The target is a CZB domain-containing protein from Gammaproteobacteria. Its binding site is a largely helical surface, hydrophobic in the middle with charged residues around it, and the binder is a nanobody. All structures here are computer models, and every effect on binding is a prediction from assessing those modelled interfaces, not a measurement.

Target sequence: MDHVVWKMDVYRVMLGLSNKSPEDFADHTMCRLGKWYYEGEGNNKYTSFSAFKKLEKPHAEVHRNGLAALNANLEGDKQTAAHHLALMEAASFEVVEQLSQLSHQIAGEVSLSKNHTELF

Starting nanobody: QVQLQESGGGLVQAGGSLRLSCAASGRTLSTDTVAWFRQTPGKEREFVAAILAGGGITLYADSVKGRLTISRGNAKNTVSLQMNVLKPDDTAVYYCAALGGYSLSDVLYWGQGTQVTVSS

Predicted complex (target, then binder):
């Protein structure tokens, strides 16, 4: 999942393993998940699913809090950075949950469509 | 009062495997970011792998990626480093460290180290 790779880069900066600046991090609309959601196959096929609709907020919160943690880190404010990392993780968990629920809802719709076809 | 103790080091032939363990007393490792470092004589300690607090996210140095796996034994208050396909260049003293936050420069406690020697 691309937000996981994005999040890993945040942790690489926090640990001191990367010098990437906050400006080098894509916002939630420009990462691969964001492009899928707003412009791609997700937007074309899945907008009617409740799990799809529920992805937007937590996905945006991953990026917002990751950036907030990076900015706090630049200021040397370890407590604020840790707070935002915790919020980023909670949002990331919700993204994973909604992607899992979306897969379940898609499978349920495929099953219903198959059953409807078989009635013919 | 707080002590970290590494174990599992030893002599192994190139291509072989070892499993290192870090056990803590006086502190619960399950809520810490825990990192492994290694050091050869005359060089500074080098980052090897980390497992982050809260989420079990893992990070690796490029030199060991794909060969080493860090994991938690939360019920045992331990962190392990599985080392596969060992190379002579992996010969070093391996240290575990408990971090106060998410920065490798913020080590609260170091272990005493365990020697790993990889013969060609």
């Amino acid at each position: 999942m691309d937000h996981v790779v994005w999040k890993m880069d945040v942790y690489r900066v926090m640990l001191g393993l990367s010098n990437k600046s906050p400006e080098d991090f894509a916002d939630h609309t420009m990462c691969r998940l964001g492009k899928w959601y707003y412009e791609g196959e997700g937007n074309n096929k899945y907008t009617s699913f409740s799990a799809f609709k529920k992805l937007e907020k937590p996905h945006a919160e991953v990026h917002r809090n990751g950036l907030a943690a990076l900015n706090a880190n630049l200021e040397g404010d370890k407590q604020t950075a840790a707070h935002h990392l915790a919020l980023m993780e909670a949002a990331s968990f919700e993204v994973v949950e909604q992607l899992s629920q979306l897969s379940h809802q898609i499978a349920g719709e495929v099953s219903l469509s198959k059953n409807h076809t078989e009635l013919f | 009062q707080v002590q970290l103790q590494e174990s599992g080091g030893g002599l192994v032939q190139a291509g072989g495997s070892l499993r290192l363990s870090c056990a803590a007393s006086g502190r619960t490792l399950s809520t810490d970011t825990v990192a492994w470092f290694r050091q050869t004589p005359g060089k500074e300690r080098e980052f090897v792998a980390a497992i982050l607090a809260g989420g079990g996210i893992t990070l690796y140095a490029d030199s060991v990626k794909g060969r080493l796996t860090i994991s938690r034994g939360n019920a045992k208050n331990t962190v392990s480093l599985q080392m596969n396909v060992l190379k002579p260049d992996d010969t070093a003293v391996y240290y575990c460290a408990a971090l106060g936050g998410y920065s490798l420069s913020d080590v609260l406690y170091w272990g005493q180290g365990t020697q790993v020697t990889v013969s060609s």

Numbering runs sequentially along each chain, without an antibody numbering scheme. The site comprises the target's helical residues Lys7, Met8, Tyr11, Arg12, Met14, Leu15, Lys78, Ala82, Leu85 and Glu89, plus Leu17 in a loop.

In the starting model, the binder's CDR2 residues Leu52, Ile57 and Leu59 gather around target Tyr11. In CDR3, Tyr102 and Leu104 both form backbone hydrogen bonds with target Leu15, and Asp106 makes a salt bridge to target Lys78. Framework Phe47 rests against target Leu17. This design is the current lead, and each candidate is built on whichever design holds that place.

With the current lead as the baseline, I57V+L59I+Y102F+L104V lowers predicted affinity. All four binder positions touch target Tyr11 or Leu15 in the lead. The mutations preserve hydrophobic character but alter shape, and the candidate has no reliable pose, so its new contacts are unknown. Hydrophobicity alone seems insufficient.

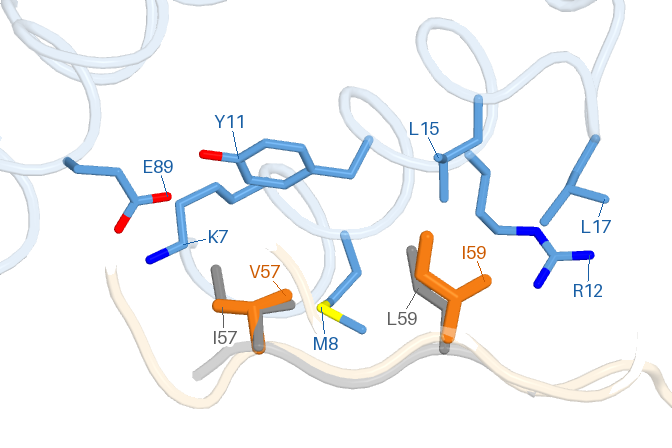
L59I and I57V laid onto the earlier pose near target Met8, Tyr11 and Leu15, with old side chains gray, new ones orange and target residues blue. The close-ups each come from a single predicted structure, whose polar contacts are dashed; only those that persist from model to model count as bonds in the text.

The L59D+Y102F change decreases the binder's predicted affinity. Binder Leu59 lies against target Met8, Tyr11 and Leu15, where aspartate would be costly to strip of water, while phenylalanine removes the hydroxyl of binder Tyr102. With no dependable pose, the two effects cannot be separated.

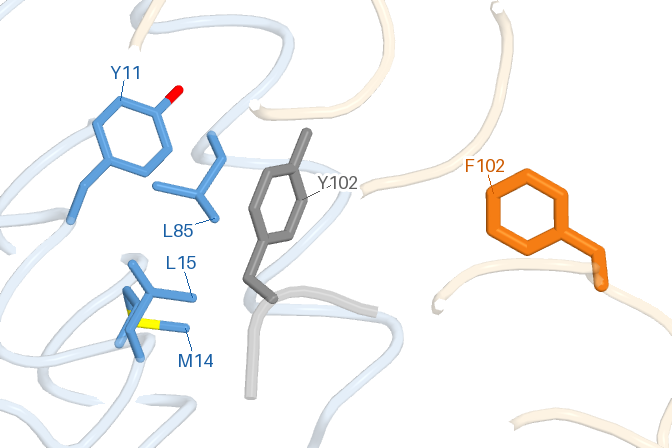
Y102F laid onto the earlier pose, with target Tyr11, Met14, Leu15 and Leu85.

Candidate L52Y+S103E is predicted to be strongly affinity-lowering, and its placement is uncertain. Binder Leu52 fits against target Tyr11 and Leu15, where a rigid ring may be too bulky. Binder Ser103 only grazes target Met14 and Leu15, neither of which could balance a glutamate's charge.

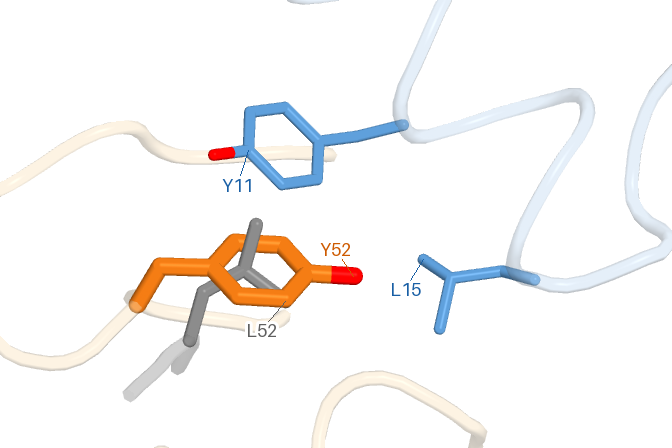
L52Y beside target Tyr11 and Leu15.

In the predictions, L99I+L104Y underperforms the current lead. Binder Leu99 merely brushes target Leu15, but Leu104 nestles against target Leu15 and Leu17. A larger side chain there could displace its backbone hydrogen bond, though no convincing pose emerges to confirm this.

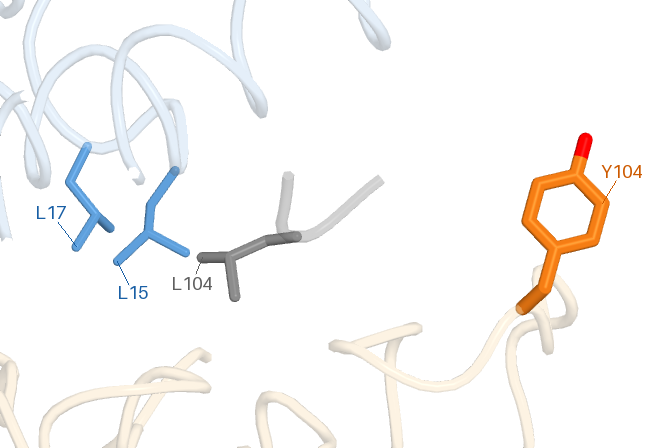
L104Y laid onto the earlier pose, with target Leu15 and Leu17.

By computation, I57M+T58K+L59K+Y102A appears to compromise binding severely, leaving the pose unresolved. Alanine removes the binder ring that lies against target Tyr11 and Leu85. In CDR2, the Tyr11 contact at position 57 is reshaped and two lysines arrive near target Met8. Lost packing and buried charge are both plausible costs.

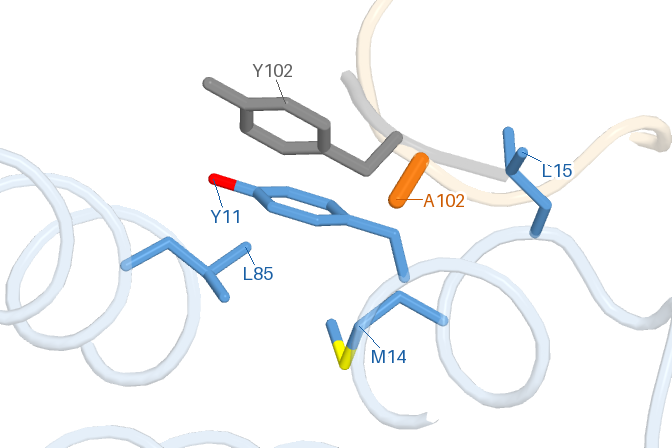
Y102A laid onto the earlier pose, with target Tyr11, Met14, Leu15 and Leu85.

Against the same baseline, T33V+A53P+G100S+L108D raises predicted affinity and becomes the current lead. None of these binder positions has a steady target contact beforehand, and afterwards only Val33, in CDR1, lightly touches target Leu15. Binder Leu52 even loses target Leu15, and Leu59 loses Met8, so the contacts do not explain the gain. Introducing proline and replacing glycine could stiffen the loops, but that is an inference.

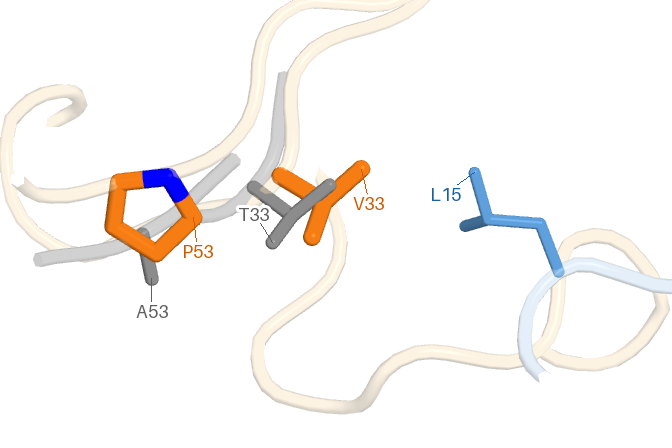
T33V and A53P, shown with target Leu15.

The L52K+Y102R change sharply decreases predicted affinity. In the new lead, binder Leu52 touches target Tyr11, and Tyr102 lies against target Tyr11, Met14 and Leu85. Both become flexible and positively charged, probably a poor match for these uncharged partners, and no trustworthy pose results.

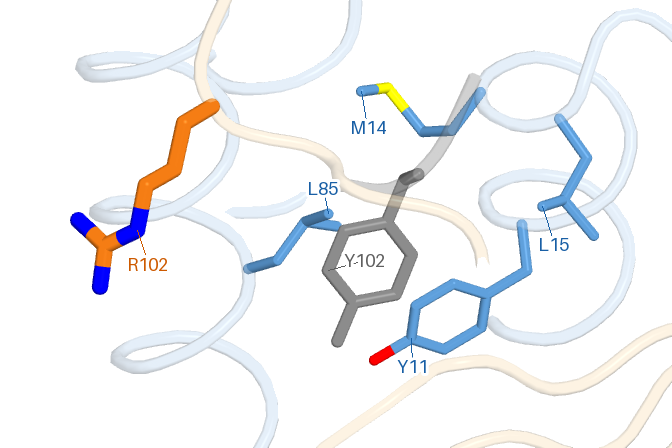
Y102R laid onto the earlier pose, with target Tyr11, Met14, Leu15 and Leu85.

Candidate T58G+L59P+S103Q+L104M is modelled as strongly affinity-lowering, without a settled pose. Binder Leu59, now against target Arg12 and Leu15, becomes a proline next to a new glycine, which could distort the strand. The other mutations alter the CDR3 segment meeting target Met14, Leu15 and Leu17, so either region could be responsible.

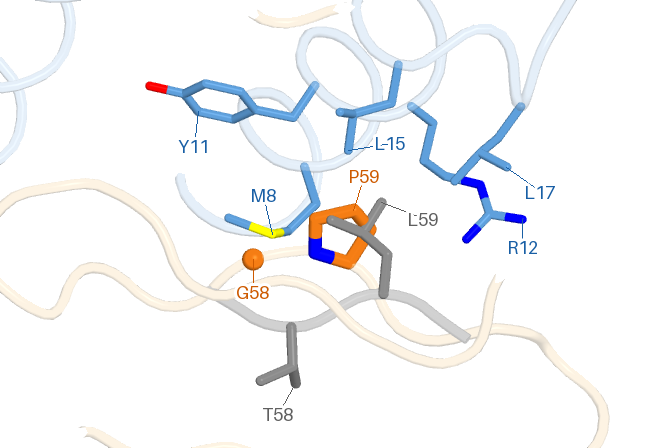
L59P and T58G near target Met8, Tyr11, Arg12, Leu15 and Leu17.

I57S+L104M falls far behind the current lead in predicted binding. Serine offers little nonpolar surface to replace binder Ile57 against target Tyr11, and methionine lacks the branched shape that Leu104 presents to target Leu15 and Leu17. The new contacts cannot be assigned with confidence.

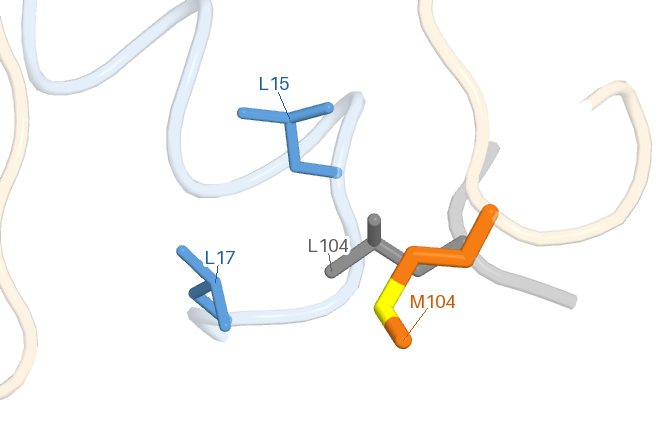
L104M beside target Leu15 and Leu17.

In the models, I57V+L104T appears to weaken binding greatly, and the pose is again unreliable. Valine trims the binder's contact with target Tyr11 by one carbon. Threonine is the larger chemical change, putting a short, polar side chain where binder Leu104 covers two target leucines.

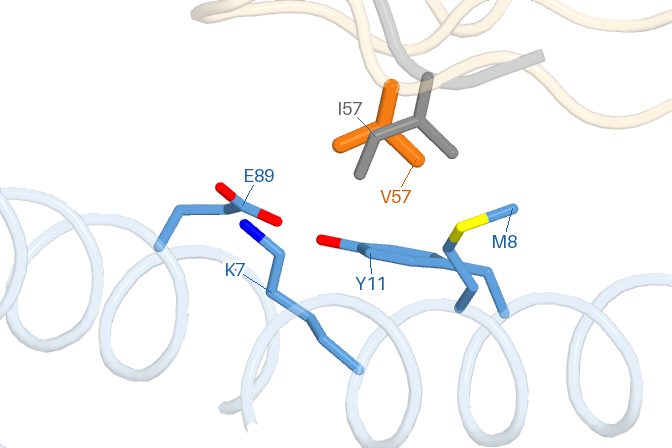
I57V with target Lys7, Met8, Tyr11 and Glu89.

Relative to the current lead, L52I+I57V raises predicted affinity, and both mutations are carried forward. Binder Ile52 keeps the contact with target Tyr11, Val57 reaches Met8 as well as Tyr11, and Leu59 regains Met8. The pair may let CDR2 settle more snugly against the helix. Since I57V also occurs in the preceding candidate, the suspicion there shifts toward L104T.

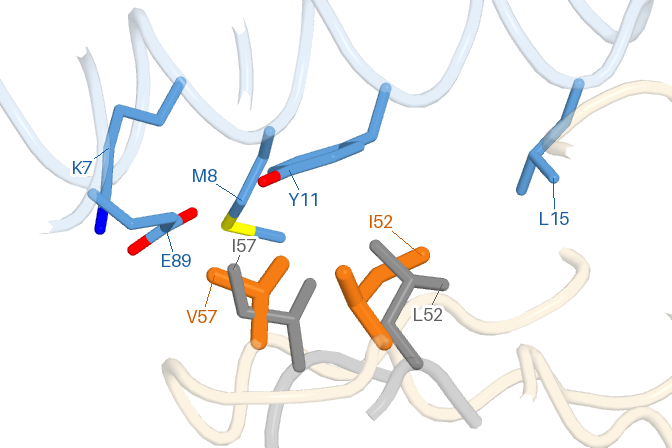
I57V and L52I with target Lys7, Met8, Tyr11, Leu15 and Glu89.

The I52L+V57I+S100G+D108A change decreases predicted affinity. Binder positions 52 and 57 still touch target Tyr11, but the restored Ile57 lacks valine's contact with Met8. This fits the idea that Met8 packing helps, although positions 100 and 108 could matter too, despite having no steady target contact before or after.

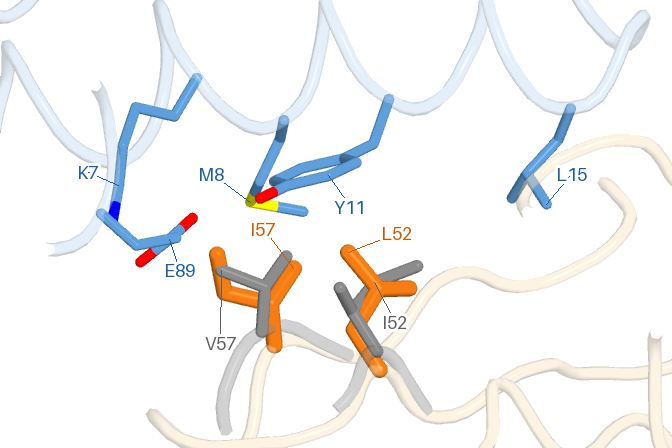
V57I and I52L with target Lys7, Met8, Tyr11, Leu15 and Glu89.

Candidate L59E+Y102V is computed to be strongly affinity-lowering, with no credible pose. Binder Leu59 now spans target Met8, Tyr11, Arg12 and Leu15, so a glutamate might find the arginine but would sit amid nonpolar surface. Valine is probably too short to replace binder Tyr102 across target Tyr11, Met14, Ala82 and Leu85.

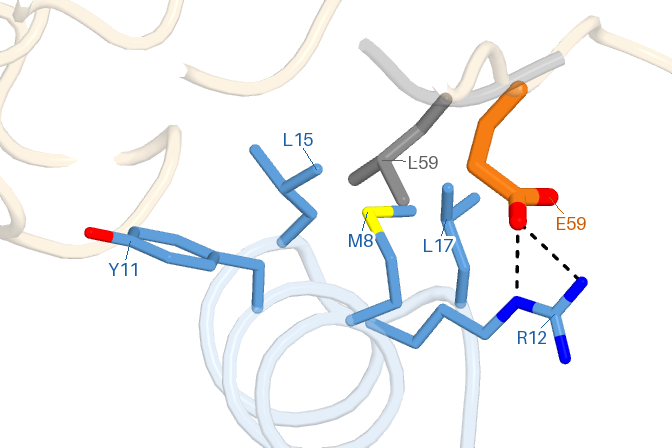
L59E with target Met8, Tyr11, Arg12, Leu15 and Leu17.

V33E+V57W is predicted to underperform the current lead by a wide margin. Glutamate brings charge to a binder position that skims target Leu15, and tryptophan may overfill the space Val57 occupies against target Met8 and Tyr11. The pose is too uncertain to distinguish these explanations.

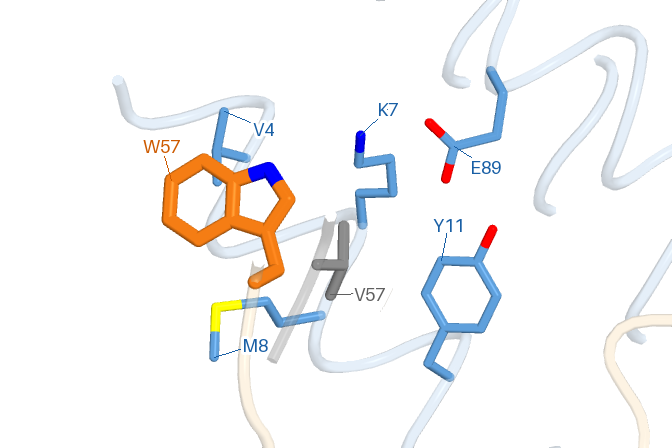
V57W with target Val4, Lys7, Met8, Tyr11 and Glu89.

Computationally, V33I+I52L+Y102L+L104F appears to compromise binding badly, yielding no firm placement. The binder mutations at 33 and 52 are modest, but CDR3 exchanges a ring for a leucine at 102 and a leucine for a ring at 104. Both residues hydrogen-bond to target Leu15 in the lead, and their shapes may be needed to position the backbone.

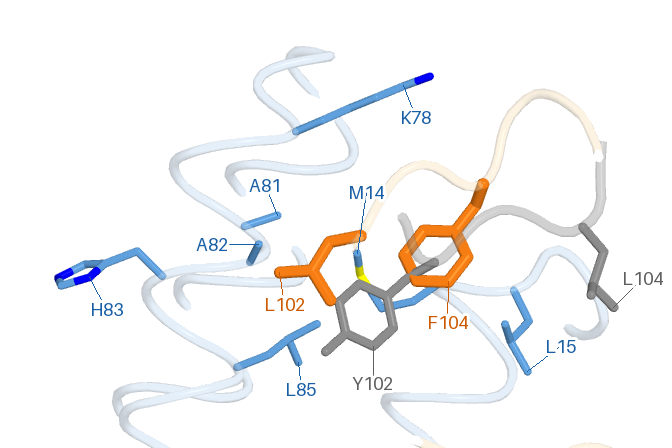
Y102L and L104F laid onto the earlier pose, near target Met14, Leu15, Lys78, Ala82 and Leu85.

Compared with the current lead, G55D+Y102R greatly lowers predicted affinity. Binder Gly55 just reaches target Glu89, so aspartate could introduce repulsion, while arginine replaces the ring lying against target Tyr11, Met14, Ala82 and Leu85. No reliable pose is available to test either idea.

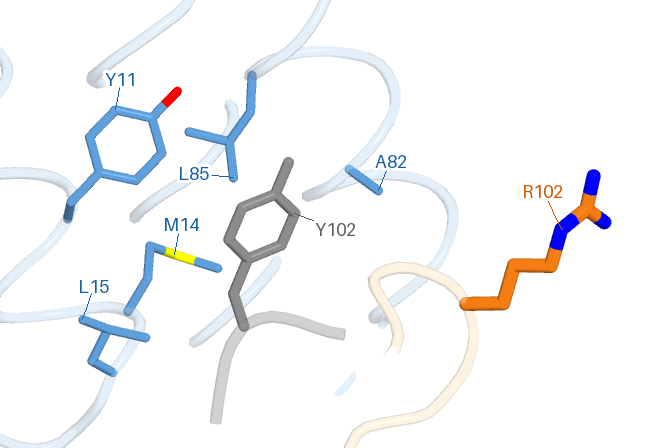
Y102R laid onto the earlier pose, with target Tyr11, Met14, Leu15, Ala82 and Leu85.

The D32S+I52M change increases predicted affinity, making this candidate the current lead. Where binder Ile52 touches only target Tyr11, the longer, flexible Met52 also reaches Leu15. Binder position 32, in CDR1, has no steady contact in either form. The added packing is a plausible cause, but an indirect effect of losing the aspartate cannot be excluded.

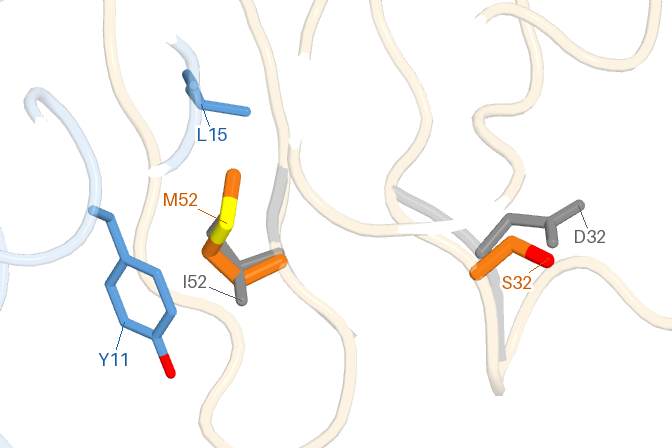
I52M and D32S, shown with target Tyr11 and Leu15.

Candidate L99I+Y102R is predicted to be strongly affinity-lowering, and its pose is undetermined. Binder Leu99 has only a glancing contact with target Leu15, whereas Tyr102 fills a broad hydrophobic patch. Y102R accompanies a large predicted loss with each partner tried, making it the likelier cause, though it is never tested alone.

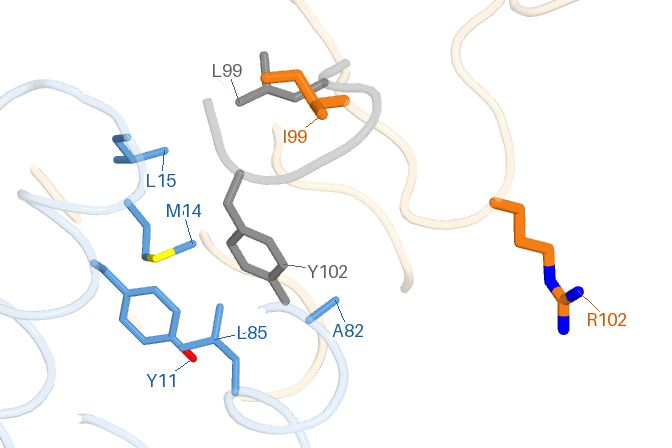
Y102R and L99I laid onto the earlier pose, with target Tyr11, Met14, Leu15, Ala82 and Leu85.

The best design overall carries D32S+T33V+L52M+A53P+I57V+G100S+L108D. Its predicted binding is far better than the starting nanobody's, and its interface is modelled with moderate confidence.

Final nanobody: QVQLQESGGGLVQAGGSLRLSCAASGRTLSTSVVAWFRQTPGKEREFVAAIMPGGGVTLYADSVKGRLTISRGNAKNTVSLQMNVLKPDDTAVYYCAALSGYSLSDVDYWGQGTQVTVSS

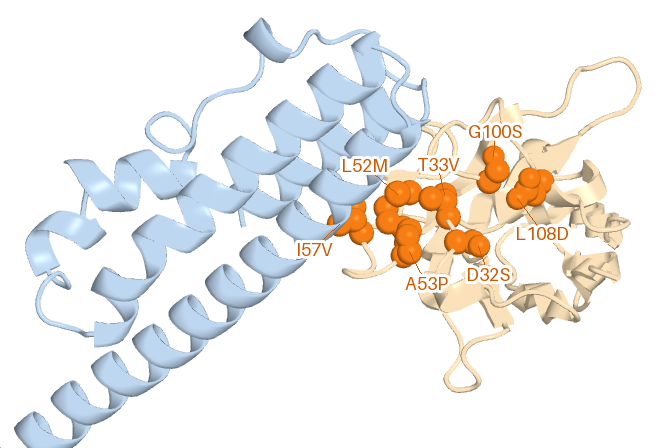
The whole final complex, with the target pale blue, the binder pale orange and side chains that differ from the start as orange spheres.

The predictions favor a binder that closely covers target Tyr11 and Leu15 and extends to Met8 and Leu17. In CDR3 they favor keeping Tyr102 against the target's hydrophobic patch and Leu104 against its two leucines, with both backbone hydrogen bonds to Leu15 intact. In CDR2 they favor nonpolar, nonaromatic side chains of the appropriate size: methionine at 52, a compact valine at 57 and leucine at 59. Binder Phe47 and Asp106 keep their contacts with target Leu17 and Lys78, but are never varied.

The mutations to avoid, on these predictions, are charges within the hydrophobic center, large rings at binder positions 52, 57 or 104, and even conservative replacements of Leu59, Tyr102 or Leu104. Because mutations always come in groups, these are patterns rather than isolated effects. The predicted gains come from modest reshaping of CDR2 and changes outside the main contacts, with the CDR3 anchors left in place.